The target was a DUF5615 domain-containing protein from Pseudomonadota.

Target sequence: MTFRFLIDECLTPELVQMAIDAGHVESTCVRDRGLAGTKDWVLIEHVVAGDFTLVTHNSVDFRGGGPGNLGGEHARQPIHAGLVCLNSVHTLDLQRQLDLFQIALNELAAMDDLVNQALEVFEHEDGSIEVTIYDIPDAA

Starting nanobody binder, numbered sequentially along the chain: QLQLVESGGGLVQAGGSLRLSCTASGSTIVMGWFRQGPGKEREFVAYIFWYSGNTYYADSVKGRFTISRDNAKNTLYLQMNSLKSEDTAVYYCAAATWSTTGYGVWGKGTRVTVSS

Computed backbone of the complex, before any changes:
């Protein structure tokens, strides 16, 4: 399975090359699409229209409070190509972004798609990793 | 299922060095060392992202301990230098895997005793 990742501007563009090296050759970033500084309600229109899987650290903007308290821009879309959220209790420096995205890529390699789902990677203080996959919007 | 086997513990004098090993029977995404001293709760020591080799340490061991791995042997190491009596503990290897949330797999531990 190949994805069309769109790397949000809060993350390093180096994740684009990482995605391409993993076989997701149509992946790009917000900056390269000329969308830097765009409001989330405008950005989401481009994400959906382009069938992009958005990769972000600004998780609340796109999925609200998460399972049981969904909101944000992806919760308002009847259909989308998926959302990937990278989270850590530590400062999300360059190397940490690479490590968390690699975990996301490995999880996605076993999946057919991420349509109307979010994949969240969360690094805890002691290095334990929580990976959750859930529907957005809620199926009900 | 994934199994973790620690080795390398023993008795060592303060200021000495010791290397712990942990062999994993399968794939992991993060591996770490934890320890539990006498009368204390288990505490985090260090962890490593398996594929990148990126590491993180508890403040109490920074500069003295080095975590590393050997991908070919599927083995995690903890090099402990400048050992202190407060480093006396049972040391545990732990792993996060694709099928576990957090550290879902733990070794039985290896004892380290630092004498003066």
């Amino acid at each position: 399975m190949t994805f069309r990742f769109l790397i949000d501007e809060c993350l390093t563009p180096e994740l684009v090359q990482m995605a391409i090296d993993a076989g997701h050759v149509e992946s790009t970033c917000v900056r390269d699409r000329g969308l830097a500084g765009t409001k989330d309600w405008v950005l989401i229109e481009h994400v959906v229209a382009g069938d992009f899987t958005l990769v972000t650290h600004n998780s609340v903007d796109f999925r609200g409070g998460g399972p049981g308290n969904l909101g944000g821009e992806h919760a308002r879309q009847p259909i989308h190509a998926g959302l990937v959220c990278l989270n850590s209790v530590h400062t999300l420096d360059l190397q940490r972004q690479l490590d968390l995205f690699q975990i996301a890529l490995n999880e996605l390699a076993a999946m057919d798609d991420l349509v109307n789902q979010a994949l969240e990677v969360f690094e805890h203080e002691d290095g334990s990793i929580e990976v959750t996959i859930y529907d957005i919007p809620d199926a009900a | 299922q994934l199994q973790l086997v620690e080795s390398g513990g023993g008795l060592v004098q303060a200021g000495g060095s010791l290397r712990l090993s942990c062999t994993a029977s399968g794939s992991t995404i993060v591996m770490g060392w934890f320890r539990q001293g006498p009368g204390k709760e288990r505490e985090f020591v260090a962890y490593i992202f398996w594929y990148s080799g990126n590491t993180y340490y508890a403040d109490s061991v920074k500069g003295r301990f080095t975590i590393s791995r050997d991908n070919a042997k599927n083995t995690l190491y903890l090099q402990m230098n400048s050992l202190k009596s407060e480093d006396t503990a049972v040391y545990y290897c732990a792993a996060a895997t694709w099928s576990t949330t957090g550290y879902g797999v733990w070794g039985k531990g290896t004892r380290v005793t630092v004498s003066s």

All structures and binding effects described here were computed rather than measured.

In the first step, the binder's Y103→W mutation compromised predicted affinity. Y103 had rested against target D126, G127 and S128 and hydrogen-bonded to the D126 backbone. Tryptophan is bulkier and lacks the hydroxyl, so it may have fitted this turn poorly, although the variant could not be placed reliably. The starting sequence remained the working design.

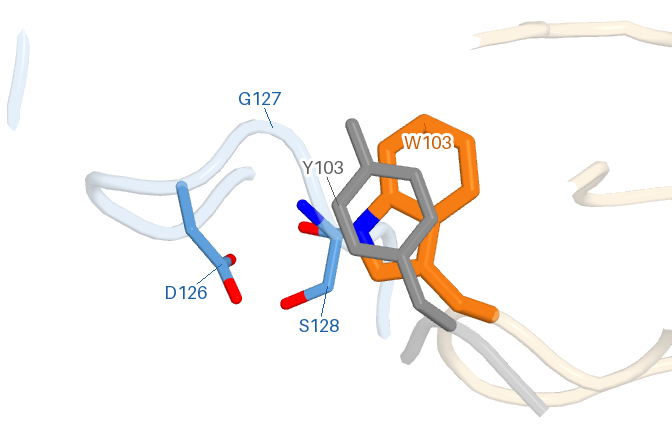
Y103→W beside target D126, G127 and S128, with the old side chain gray, the new one orange and target residues blue. The close-ups each come from a single predicted structure, whose polar contacts are dashed; a bond that most other predictions lack is treated as absent in the text.

Carrying F49→W, W98→Y and Y103→W, the binder was impaired in predicted binding. F49 had touched target D99, E123 and I129, and W98 had touched target N106. The new contacts were uncertain, and since Y103→W was unfavorable alone, the step said little about its companions.

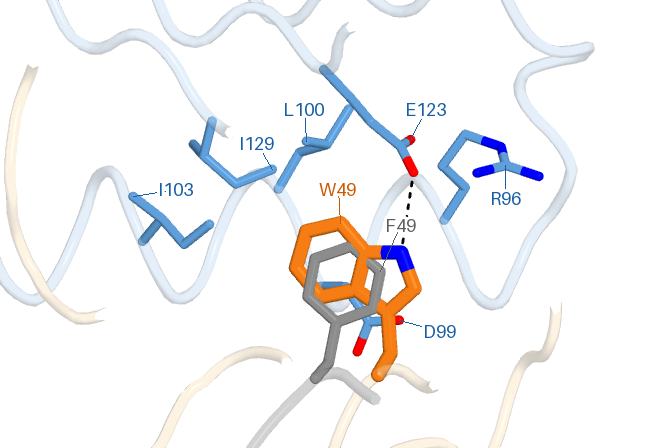
F49→W among target D99, L100, I103, E123 and I129.

Following Y47→R, W98→Y and T101→R, the target was expected to be bound worse than by the working design. Y47 had hydrogen-bonded to target E123 and lain against D126 and G127, a fit that a flexible arginine might not reproduce. With no dependable model of the complex, the cause stayed open.

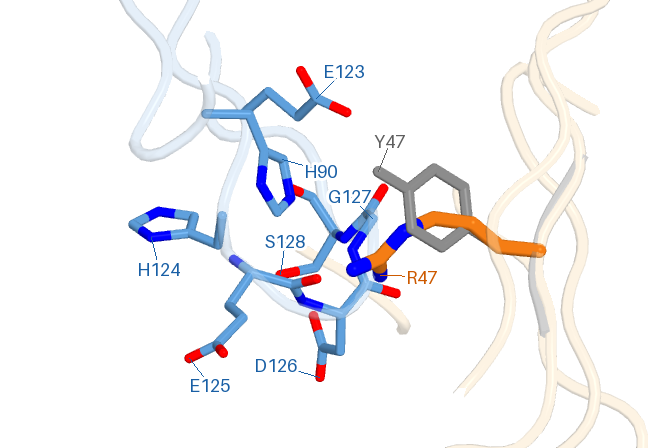
Y47→R, overlaid on the earlier pose, near target E123, D126 and G127.

Introducing T101→H and Y103→S lowered computed binding. T101 had only grazed target I129 and E130, whereas serine removed the ring that covered the target's D126 turn. That loss was a plausible cause, but the changes were not separated and the variant's position was unresolved.

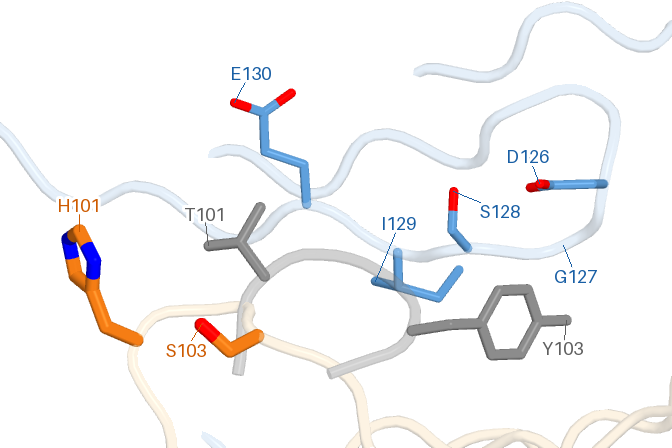
Y103→S and T101→H, overlaid on the earlier pose, along target D126 to E130.

The pairing of G102→I and Y103→R was a predicted regression from the working design. G102 had shared a backbone hydrogen bond with target I129. A branched side chain might have disturbed it, or the tyrosine might again have been missed; no reliable pose distinguished these possibilities.

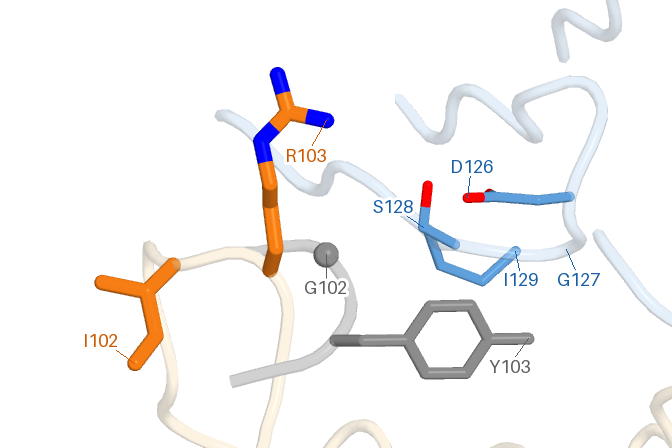
Y103→R and G102→I, overlaid on the earlier pose, along target D126 to I129.

On its own, F49→W appeared to improve modelled binding greatly. Tryptophan kept the contacts with target D99, E123 and I129, reached L100 and I103 on the target's helix, and hydrogen-bonded to E123. The larger ring probably buried more nonpolar surface while offering an NH donor that phenylalanine lacks. This variant became the working design.

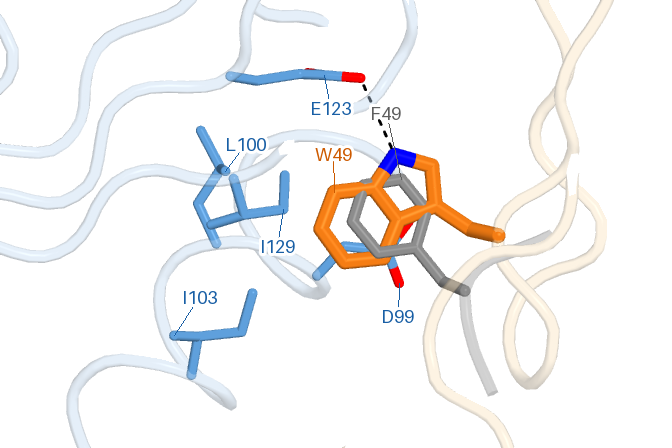
F49→W with target D99, L100, I103, E123 and I129.

The I29→L mutation weakened predicted affinity and was set aside. Isoleucine had made no lasting contact, while leucine leaned on target I103. The added contact did not explain the decline.

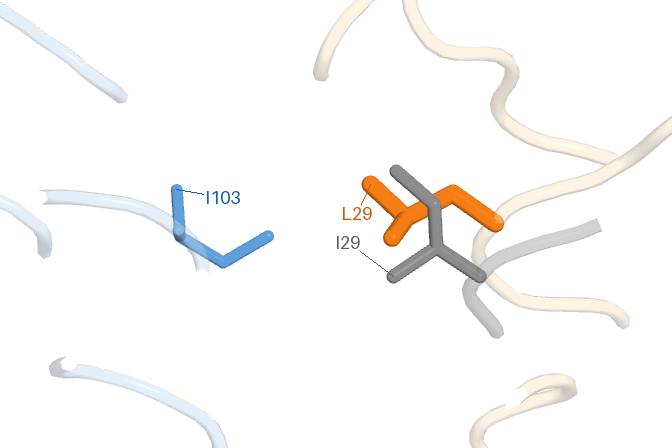
I29→L beside target I103.

With S52→R and Y103→L, the binder was severely impaired in computed binding relative to the working design. S52 had hydrogen-bonded to target D99, and Y103 to the target's D126 backbone. Leucine's side chain cannot make such a bond, and arginine may have been too long for the serine's place, but their contacts could not be established.

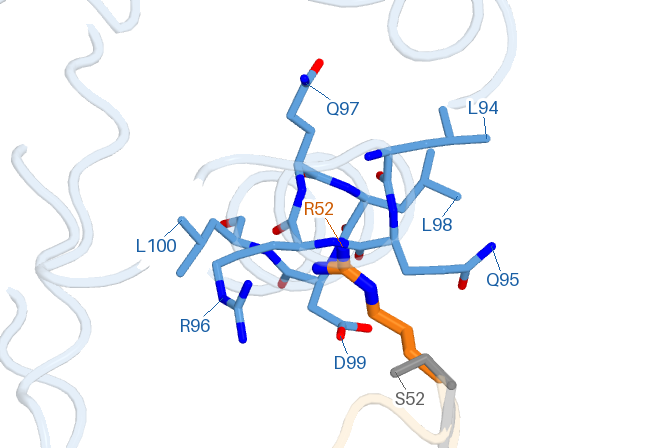
S52→R, overlaid on the earlier pose, near target Q95, R96 and D99.

After W49→F, A96→Q and W98→Y, the target was predicted to be bound far better than by the working design. Where alanine had made no steady contact, binder Q96 hydrogen-bonded to the backbone of target G127 and I129 and touched S128. Y98 gave up tryptophan's contact with target I103 but added a hydrogen bond to N106, while F49 lost the extra contacts of W49. Since tryptophan had been preferred at 49 in isolation, the gain probably came from one or both of the other changes. All three were carried forward.

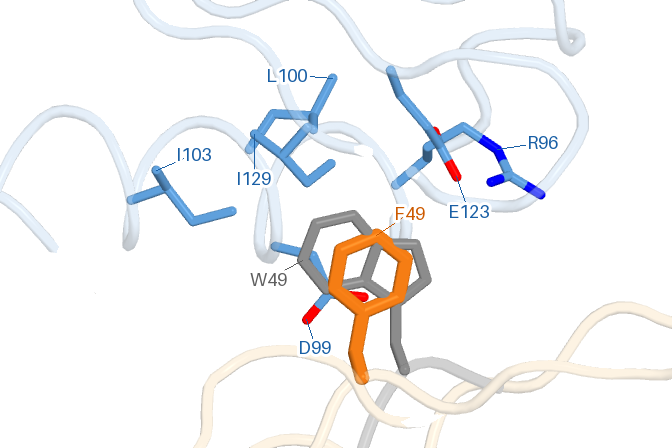
W49→F among target D99, L100, I103, E123 and I129.

Introducing T101→L left predicted binding about the same. Leucine settled against target I129 and V131, where threonine had lacked a steady partner. This nonpolar contact brought no evident benefit, and the working design kept T101.

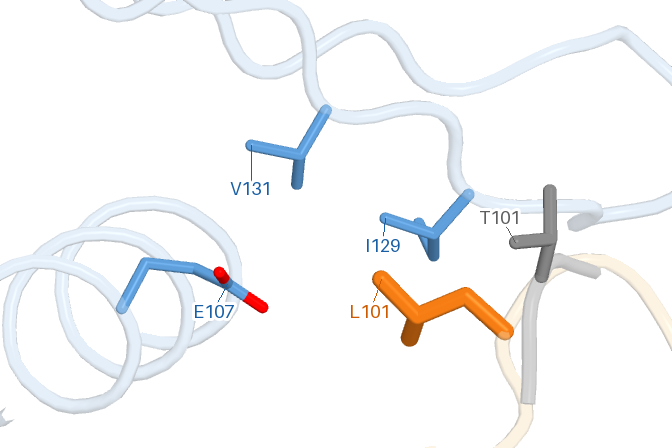
T101→L near target E107, I129 and V131, with the old binder overlaid on the new pose.

The combination of Y47→S, F49→H and G102→F was a large computed regression. S47 exchanged tyrosine's hydrogen bonds to target H90 and E123 for one to the D126 backbone. H49 lost target D99 and bonded to the G127 backbone, while F102 met target H124 and E130 without the backbone bond to I129. Binder Q96 also lost its bond to target G127, suggesting a wider rearrangement. None of the changes was kept.

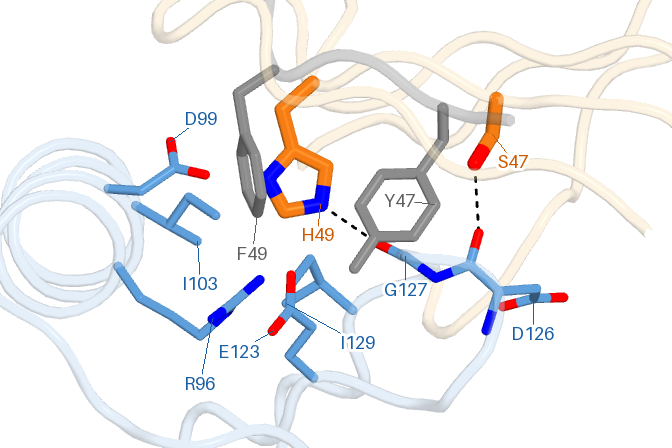
F49→H and Y47→S near target D99, E123, D126, G127 and I129.

Together, F49→W and G102→Q appeared to improve predicted binding. W49 regained the hydrogen bond to target E123 and added contact with target R96. Binder Q102 preserved the backbone bond to target I129 and lay against E130. Elsewhere, binder Y51 and S52 met target Q95 and binder N54 bonded to target D93, while S52 lost its bond to target D99 and Y98 its packing against target N106. The earlier single change pointed to W49 as a contributor, but glutamine's share was unknown. Both entered the working design.

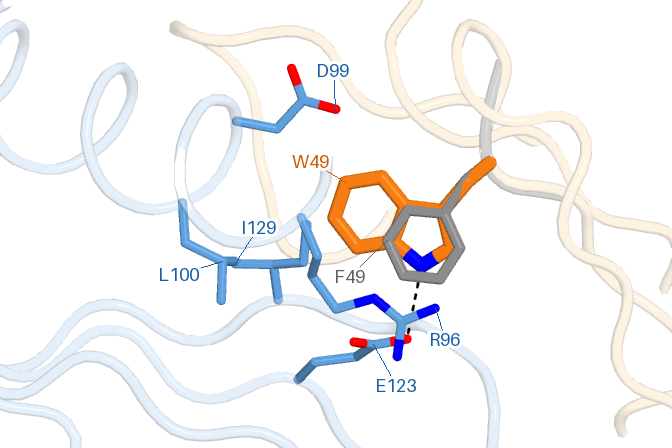
F49→W near target R96, D99, E123 and I129, with the old binder overlaid on the new pose.

The Y51→H, N54→V and Y103→N mutations sharply compromised predicted affinity. H51 still touched target Q95, but V54 could not keep the hydrogen bond to target D93, and N103 no longer held the target's D126 turn. Binder Q96 also lost its bonds to the target backbone. The damage may thus have spread beyond the altered positions, outweighing new contacts elsewhere.

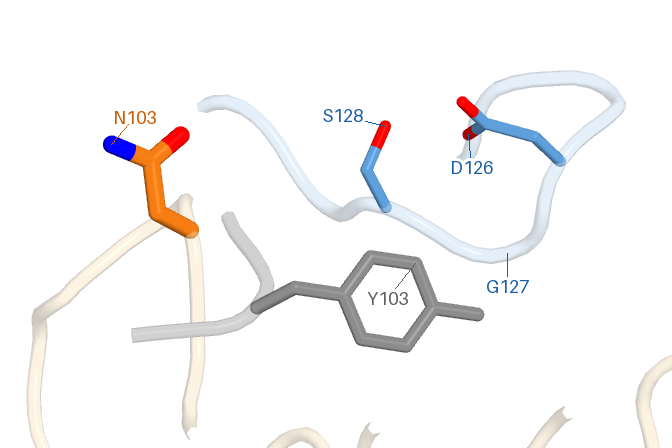
Y103→N beside target D126, G127 and S128.

Carrying Y98→F, the binder fell below the working design in modelled binding. By this stage Y98 lay against D99 and Q102 on the target's helix and hydrogen-bonded to D99. Phenylalanine kept the packing and lost the bond. Because the two side chains differ only by a hydroxyl, that bond was the likely advantage of tyrosine.

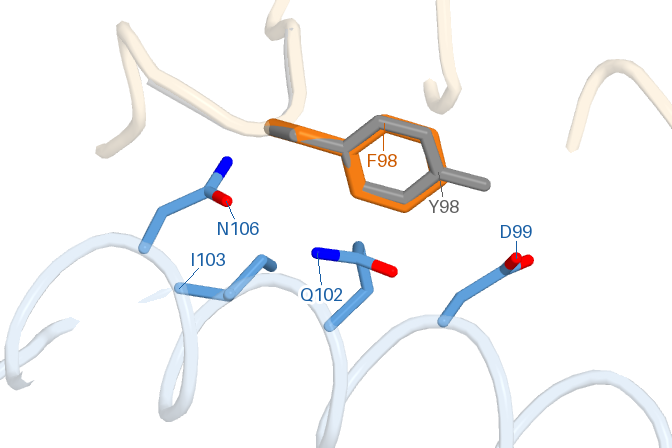
Y98→F beside target D99, Q102, I103 and N106.

Following Y56→N, T101→I and Y103→F, the target was expected to be bound less well than by the working design. N56 retained contact with target H90 and R96 and added a hydrogen bond to H90. However, I101 only brushed the surface and lost threonine's bond to the target's I129 backbone, while F103 kept its packing but lost the bond to the target's D126 backbone. The missing hydroxyls offered a reasonable explanation, though neither loss was tested alone.

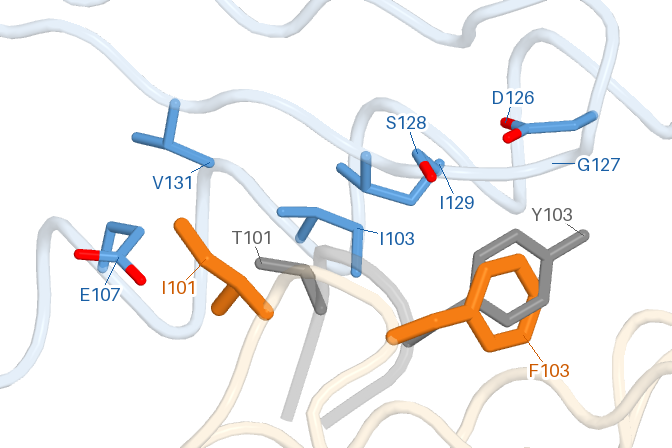
Y103→F and T101→I near target I103, D126 to I129, and V131.

Introducing I29→D, Y51→F and Y56→H greatly lowered predicted binding. D29 set a charge against the target's nonpolar I103, F51 slipped away from target Q95, and H56 stayed on target H90 but lost the hydrogen bond to R96. Binder N54 and Y98 also lost their bonds to target D93 and D99, respectively. Any of these effects could have contributed.

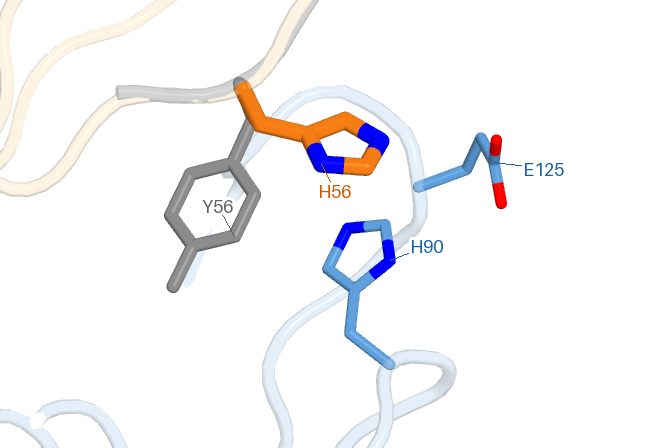
Y56→H near target H90 and E125, with the old binder overlaid on the new pose.

The best design overall therefore carried F49→W, A96→Q, W98→Y and G102→Q. It was predicted to bind far better than the start, with a confidently modelled interface.

Final sequence: QLQLVESGGGLVQAGGSLRLSCTASGSTIVMGWFRQGPGKEREFVAYIWWYSGNTYYADSVKGRFTISRDNAKNTLYLQMNSLKSEDTAVYYCAAQTYSTTQYGVWGKGTRVTVSS

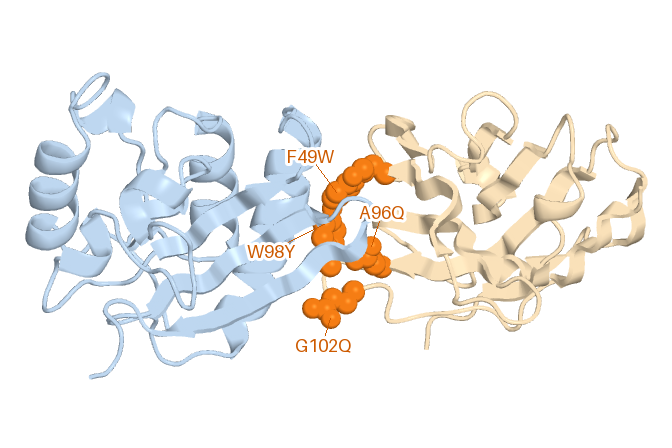
The whole final complex, with the target pale blue, the binder pale orange and the side chains that differ from the start as orange spheres.

The predictions favored a binder that engaged both the target's helix around D99 and its hairpin from E123 to V131, using side chains able to pack and hydrogen-bond at once. Single changes supported tryptophan at binder position 49, bonded to target E123; tyrosine at 98, bonded to target D99; and tyrosine at 103, on the target's D126 turn. Combined changes gave less direct support for tyrosine at 47, glutamine at 96 to bond with the hairpin backbone, and a residue at 102, such as glycine or glutamine, that preserved backbone pairing with target I129.

They disfavored every variant that replaced binder Y103, the removal of the hydroxyl at 98, and combinations that put a charge at 29 or 52 or stripped the ring from 47. Extra nonpolar contact alone, as with leucine at 29 or 101, gave no predicted gain.